Side-chain edits to a nanobody modelled against bacterial arsenate reductase

The starting design was a 123-residue nanobody (VHH) directed at bacterial arsenate reductase. All structures, and the effect of every edit, were computed rather than measured. Residues are numbered sequentially along each chain, not by an antibody scheme.

Target sequence: MVTVYEKRTCTTCRQLSALLAERGVDAERVEYHVEGLREDELRELLRKAGLRPSQALRMREDGAGELAAAGDEEAIVAAMVARPELLQRPIVVNGDRAVLARPVERVLEIL

Starting design: QVQLQESGGGLVQAGGSLRLSCTTSGLTYDYLIISWFRQAPGEEREFVGAIRERSGSTDYADSVKGRFTISRDNAKNTFYLQMNSLKTEDTAVYYCAALVIRIGRSVTIRLYWGQGTQVTVSS

Here is the predicted structure of the unmutated complex.
């Protein structure tokens, strides 16, 4: 069973759900934009995925351009905790491994 | 109205020191990061370093580590960039920037820029 950090209305998240269902993979789904993200949870997620905060920033969100331009990775963590929608999705966790599933086939790397 | 004003730029010989100031006014924030950037003619703007107001922790670009230090005047809305062991490649217009995060009914994120101050390092 994997854990999927997602937003249900996101097209990429729906595509990932279809792929996991096709492959018979059980998933715990976390709607992090509603439930929120603790800082320790966010840092662990990014560590497992091998991503700097700037690499996981959803550039389409208001304020993302400013965060990227400011050049401070710690500020991005603080911003994501305050406004979790700044975190790009879907992110899939399987034990000690995680991936930003863009494209969704990247999930196969950690199954 | 948010304002950032840099000062302290000028001409200095290689190996010398210079202190830049960034005086801020009109900032309201829950989280504030003051960053320094520089831009040489024909180059892209380059990150120099940052200080997080809440914790006082700092980060620096590799090219300036050990030579540049960012600090804050506790009594004033002023942030400093102390530049030591200056090199001719440090010649640039230096900008301070404020990344402001406000947490209210919604979270807002704004980036404000100063007008810049020229630093010229001669050999």
């Amino acid at each position: 069973m994997v854990t999927v950090y997602e937003k249900r209305t996101c097209t990429t998240c729906r595509q990932l759900s279809a792929l996991l269902a096709e492959r018979g993979v059980d998933a715990e789904r976390v709607e992090y934009h509603v439930e929120g993200l603790r800082e320790d949870e966010l840092r662990e997620l990014l560590r497992k995925a091998g991503l700097r905060p700037s690499q996981a920033l959803r550039m389409r969100e208001d304020g993302a351009g400013e965060l990227a331009a400011a050049g401070d990775e710690e500020a991005i963590v603080a911003a994501m905790v305050a406004r979790p929608e700044l975190l790009q999705r879907p992110i899939v966790v399987n034990g000690d491994r995680a991936v930003l599933a863009r494209p969704v086939e990247r999930v196969l790397e950690i199954l | 109205q948010v304002q950032l004003q840099e000062s302290g730029g000028g001409l200095v010989q290689a190996g010398g020191s210079l202190r830049l100031s960034c005086t801020t006014s009109g900032l309201t924030y829950d989280y504030l990061i003051i960053s320094w950037f520089r831009q040489a003619p024909g180059e892209e703007r380059e990150f120099v370093g940052a200080i997080r107001e809440r914790s006082g922790s700092t980060d620096y670009a590799d090219s300036v580590k050990g030579r540049f230090t960012i600090s804050r005047d506790n009594a004033k809305n002023t942030f400093y960039l102390q530049m030591n062991s200056l090199k001719t490649e440090d010649t640039a217009v230096y900008y301070c920037a404020a990344l402001v995060i406000r947490i209210g009914r919604s979270v807002t994120i704004r980036l404000y820029w100063g007008q810049g101050t020229q630093v010229t390092v001669s050999s």

The nanobody sat against a helical stretch of the target and its adjoining loops. In CDR3, L99, I101, I103, V107, I109 and L111 covered a surface running from target G63 to R83. Framework F37 and F47 rested against target A70 and G71, and S35 of CDR1 hydrogen-bonded to the A70 backbone. Around target D72 lay binder I33, R52, which formed a salt bridge with it, and D59, which shared its charge.

(1) With S to Q at position 35, in CDR1, the modelled interaction became weaker, and the starting design remained the running best. The serine had hydrogen-bonded to the backbone of target A70, whereas the mutant could not be placed reliably. Glutamine can also donate hydrogen bonds, but was probably too long for so close an approach.

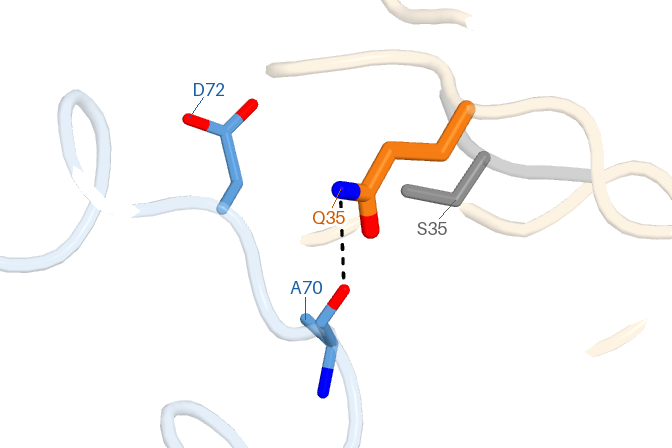
S to Q at position 35 near target A70 and D72, with the old side chain gray, the new one orange and target residues blue. Dashes in these pictures mark polar contacts in a single prediction; the text counts only contacts that most of the models share.

(2) Two CDR3 edits, V to D at position 107 and R to H at position 110, made the modelled interaction much weaker. V107 had lain against target A82 and R83, while R110 only grazed E66. No dependable complex emerged. Putting a carboxylate into a nonpolar contact may have been costly, even beside an arginine, but the edits were not separated.

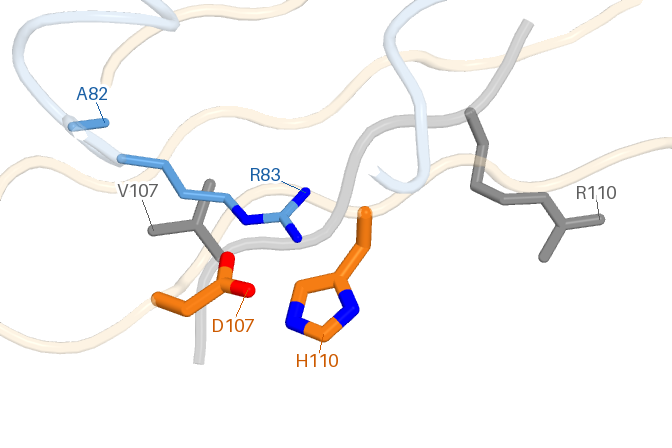
V to D at position 107 and R to H at position 110, with target A82 and R83.

(3) Changing I to Y at position 109, in CDR3, weakened the modelled interaction. The isoleucine had fitted against target G63 and L67, and with tyrosine the binding arrangement became uncertain. A large, rigid ring plausibly could not occupy the space that suited a branched aliphatic group.

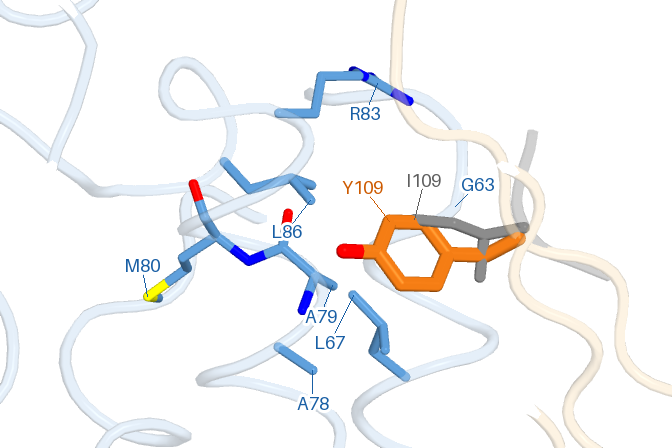
I to Y at position 109, laid onto the earlier design's pose, with target residues including G63, L67 and A79.

(4) Combining I to T at position 33 with V to R at position 107 gave a stronger modelled interaction, and this mutant became the running best. I33 had offered only nonpolar contact to target D72 and A75; threonine stayed against D72 and hydrogen-bonded to it. R107 bonded to the backbone of target A82, although it lay close to the likewise positive R83, and binder I101 lost touch with A79. A hydroxyl suits an aspartate neighbour, but either edit could have supplied the gain.

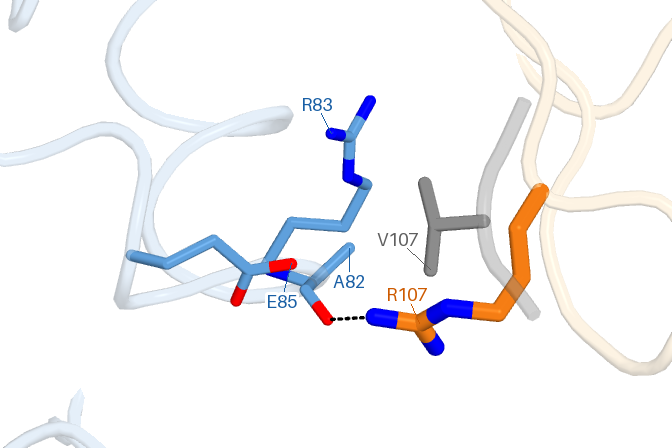
V to R at position 107, with target A82, R83 and E85.

(5) The modelled interaction was far weaker after Y to V at position 31 and T to W at position 33, both in CDR1. Y31 had touched target A78, and T33 had bonded to D72. The mutant had no trustworthy placement. Crowding by tryptophan, loss of the threonine hydroxyl and loss of the tyrosine ring were all possible causes.

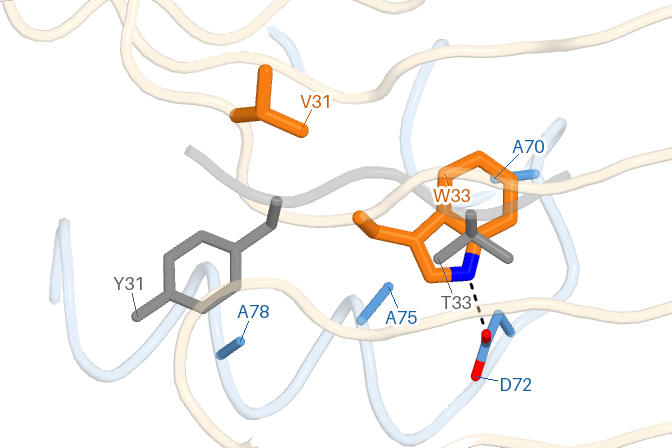
T to W at position 33 and Y to V at position 31, with target A70, D72, A75 and A78.

(6) A single CDR2 edit, R to N at position 52, strengthened the modelled interaction greatly and was carried forward as the running best. Arginine had formed a salt bridge with target D72 and leaned against E74. Asparagine instead hydrogen-bonded to D72 at close quarters. The short amide perhaps fitted beside T33 more easily than a long, flexible arginine, which suggested that fit mattered more here than opposite charge.

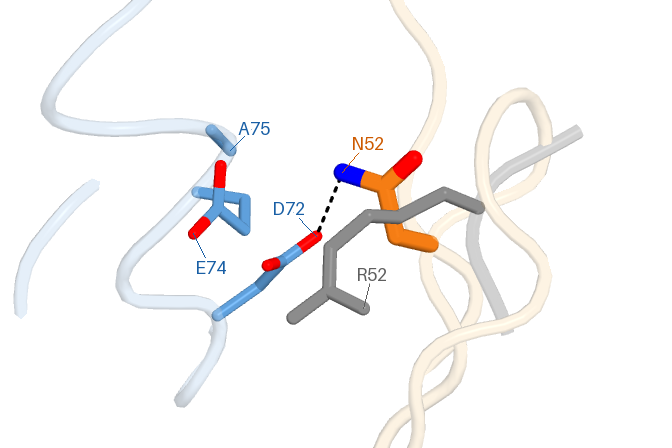
R to N at position 52, with target D72, E74 and A75.

(7) Replacing I with T at position 101, in CDR3, left the modelled interaction weaker. The isoleucine had rested on target A75, but threonine made no consistent contact. Being smaller and more polar, it presumably covered this alanine surface poorly.

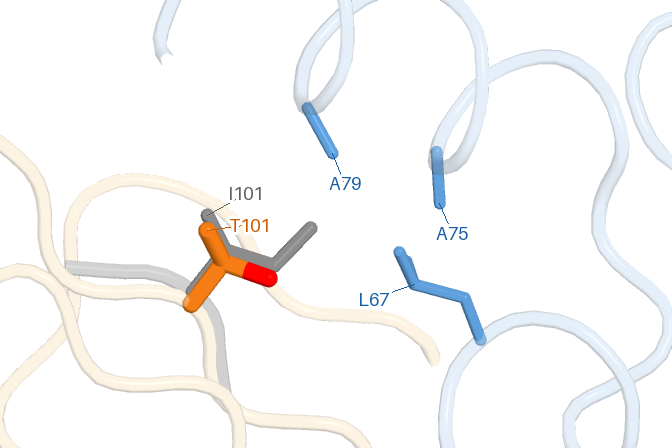
I to T at position 101, with target L67, A75 and A79.

(8) The edit T to R at position 33 caused a large weakening of the modelled interaction. Arginine replaced the hydrogen bond to target D72 with a salt bridge and reached E74 and A75, but the nanobody shifted. Binder S35 switched its hydrogen bond from the A70 backbone to D72, F47 moved from G71 to D72, F37 met A70, and N52 lost its bond to D72. The long side chain apparently gained its salt bridge at the expense of the surrounding fit.

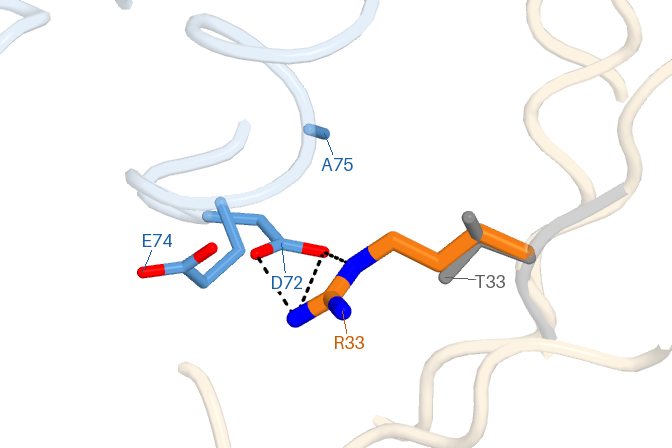
T to R at position 33, with the old binder laid onto the new pose and target D72, E74 and A75 drawn.

(9) After R to N at position 107, the modelled interaction was essentially unchanged, and arginine was retained. In the running best, R107 lay against target R83 and formed a salt bridge with E85. Asparagine touched A82 and R83 and hydrogen-bonded to the A82 backbone. Binder I101 regained A79 while I103 lost A82. These exchanges seemed to balance, implying that the salt bridge was dispensable.

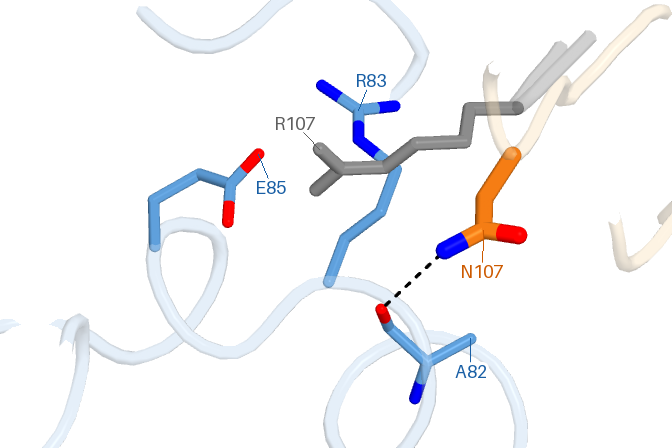
R to N at position 107, with target A82, R83 and E85.

(10) Pairing S to I at position 35 with N to D at position 52 weakened the modelled interaction sharply. The original residues had hydrogen-bonded to the target's A70 backbone and to D72, respectively, and the mutant found no reliable position. Isoleucine has no side-chain donor, and aspartate would be expected to repel D72, so both edits may have contributed.

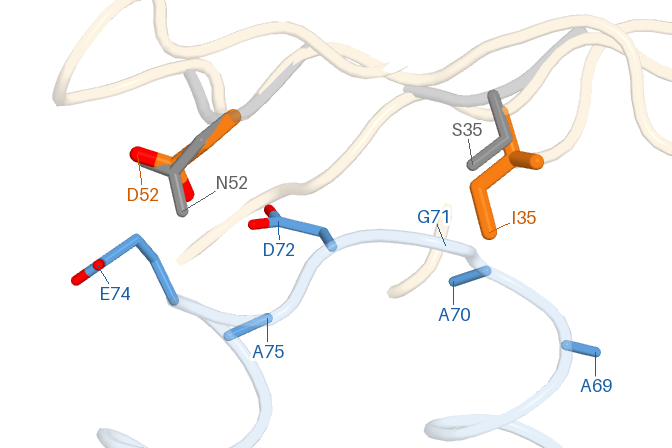
N to D at position 52 and S to I at position 35, laid onto the earlier design's pose, with target residues including A70 and D72.

(11) With D to Y at position 59, in CDR2, and R to V at position 107, the modelled interaction grew stronger, and both edits entered the running best. D59 had only brushed target G71. Tyrosine lay along D72 and E73 and hydrogen-bonded to D72 and the E74 backbone. The restored valine gave up the E85 salt bridge but contacted A82 and R83, with a backbone hydrogen bond to R83. Binder S35 also settled against A70, and I101 against A79. Removing like charges at both sites may have helped, though the share of each edit was unresolved.

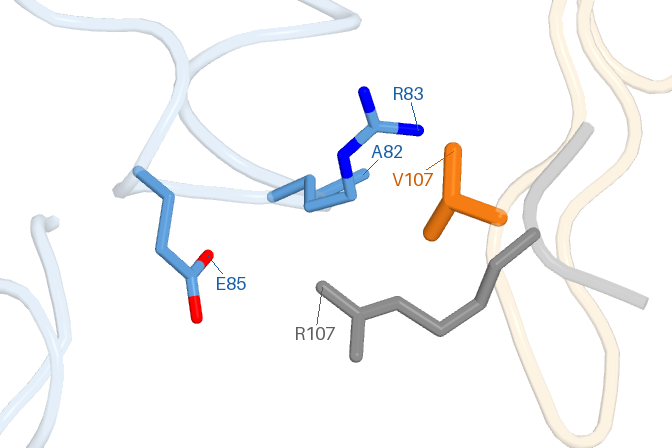
R to V at position 107, with target A82, R83 and E85.

(12) A much weaker modelled interaction followed T to D at position 33 and Y to D at position 59. Both original residues had hydrogen-bonded to target D72, and no credible complex was obtained without them. Carboxylates beside this acidic stretch were probably repelled. D59 had been tolerated earlier, which cast suspicion on D33 or on the two charges together.

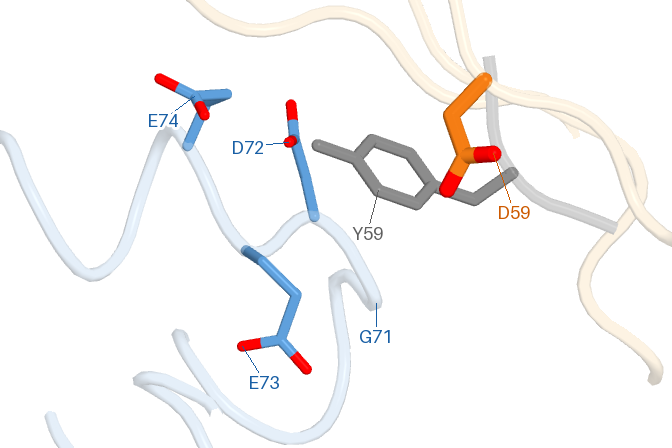
Y to D at position 59, with target G71, D72, E73 and E74.

(13) The CDR2 edits A to L at position 50 and Y to T at position 59 left the modelled interaction about as strong as before, and neither was kept. Alanine had scarcely reached target A70 and G71, whereas leucine pressed against G71 and D72. Threonine maintained none of the tyrosine's contacts, binder F47 lost G71, and S35 lay less closely against A70. The leucine may have offset these losses; at least in its presence, Y59 was not essential.

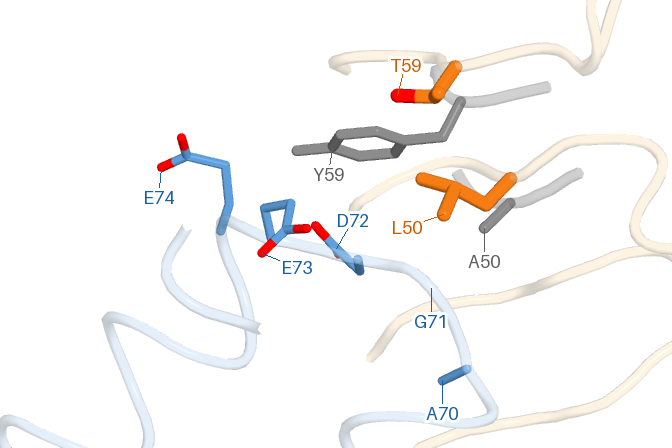
Y to T at position 59 and A to L at position 50, with target A70 through E74.

(14) Exchanging S for Y at position 57, in CDR2, made no appreciable difference to the modelled interaction, so serine stayed. Neither residue engaged the target consistently. The position evidently lay outside the contact surface, where a larger side chain had little to offer.

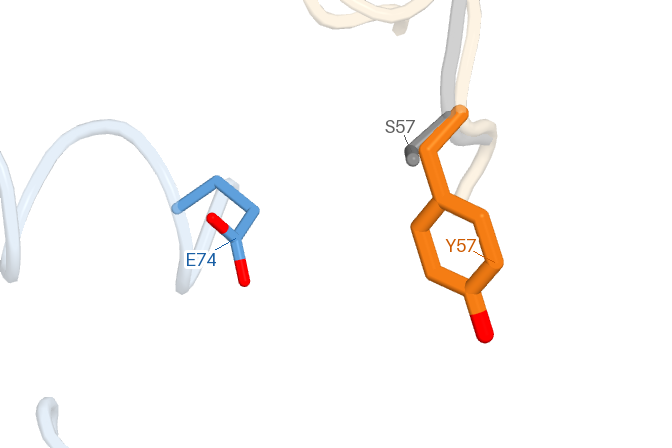
S to Y at position 57, with target E74.

(15) Together, T to S at position 33 and I to N at position 109 made the modelled interaction far weaker. T33 had bonded to target D72 and I109 had covered G63 and L67, but the mutant's placement was doubtful. Serine keeps a hydroxyl, so a polar amide facing L67 seemed the likelier cause, although loss of the threonine methyl group could not be excluded.

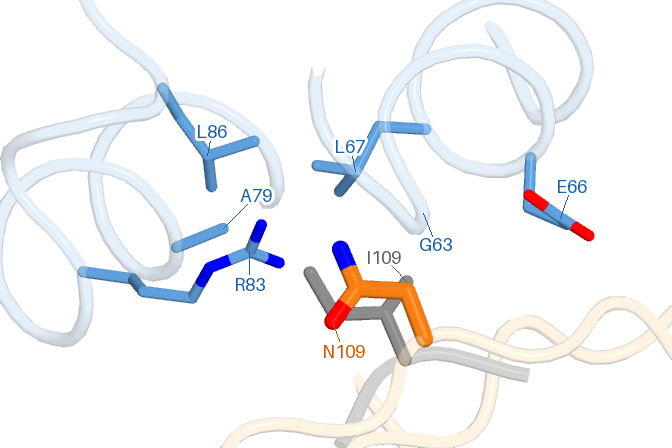
I to N at position 109, with target residues including G63, E66 and L67.

(16) For L to I at position 99 with I to V at position 109, both in CDR3, the modelled interaction was weaker by a wide margin. L99 had spanned target E66, L67 and A70, whereas isoleucine reached only A70. V109 still touched G63 and L67. Binder T33 gained contact with A70 and I101 with L67, while S35 drew back from its close fit against A70. These conservative edits, not tested separately, suggested that side-chain shape and reach mattered as well as hydrophobicity.

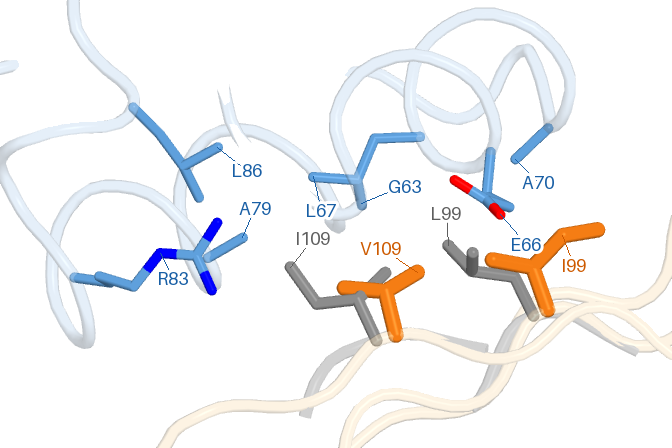
I to V at position 109 and L to I at position 99, with target residues including G63, E66, L67 and A70.

The best design overall was mutant 11, which had a confidently predicted interface and a far stronger modelled interaction than the start. It retained I to T at position 33, R to N at position 52 and D to Y at position 59, with position 107 back at valine.

Final design: QVQLQESGGGLVQAGGSLRLSCTTSGLTYDYLTISWFRQAPGEEREFVGAINERSGSTYYADSVKGRFTISRDNAKNTFYLQMNSLKTEDTAVYYCAALVIRIGRSVTIRLYWGQGTQVTVSS

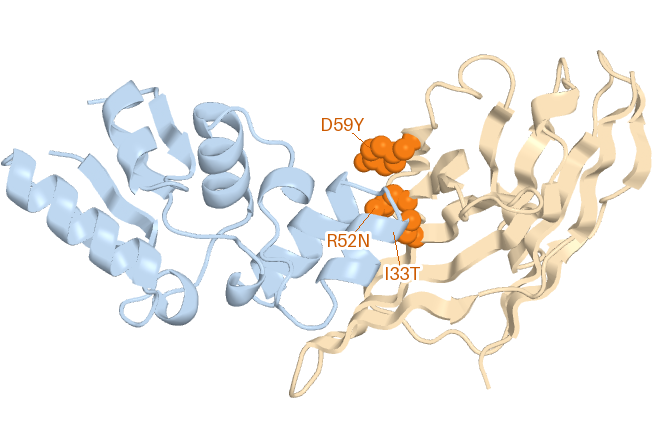
The whole final complex, with the target pale blue, the binder pale orange and side chains that differ from the start as orange spheres.

The predictions favored compact, uncharged hydrogen-bonding groups around target A70 and D72. Binder S35 served the A70 backbone, while T33 and N52 engaged D72, the asparagine giving the only gain traced to a single edit. Y59 extended this patch to E73 and E74, although L50 with T59 did about as well. On the neighbouring target surface, the predictions favored well-fitted aliphatic side chains from the binder: L99 against E66, L67 and A70, I109 against G63 and L67, and I101 against A75 and A79. Binder Y31, F47, I103 and L111 completed the contact, and position 107 accepted valine, arginine or asparagine.

The predictions argued against longer or bulkier residues at binder positions 33, 35 and 109, against arginine at 52 despite its salt bridge, and against a small polar residue at 101. On the less certain evidence of paired edits, they also disfavored added carboxylates near target D72 or at binder position 107, and side chains of shorter reach at 99 and 109.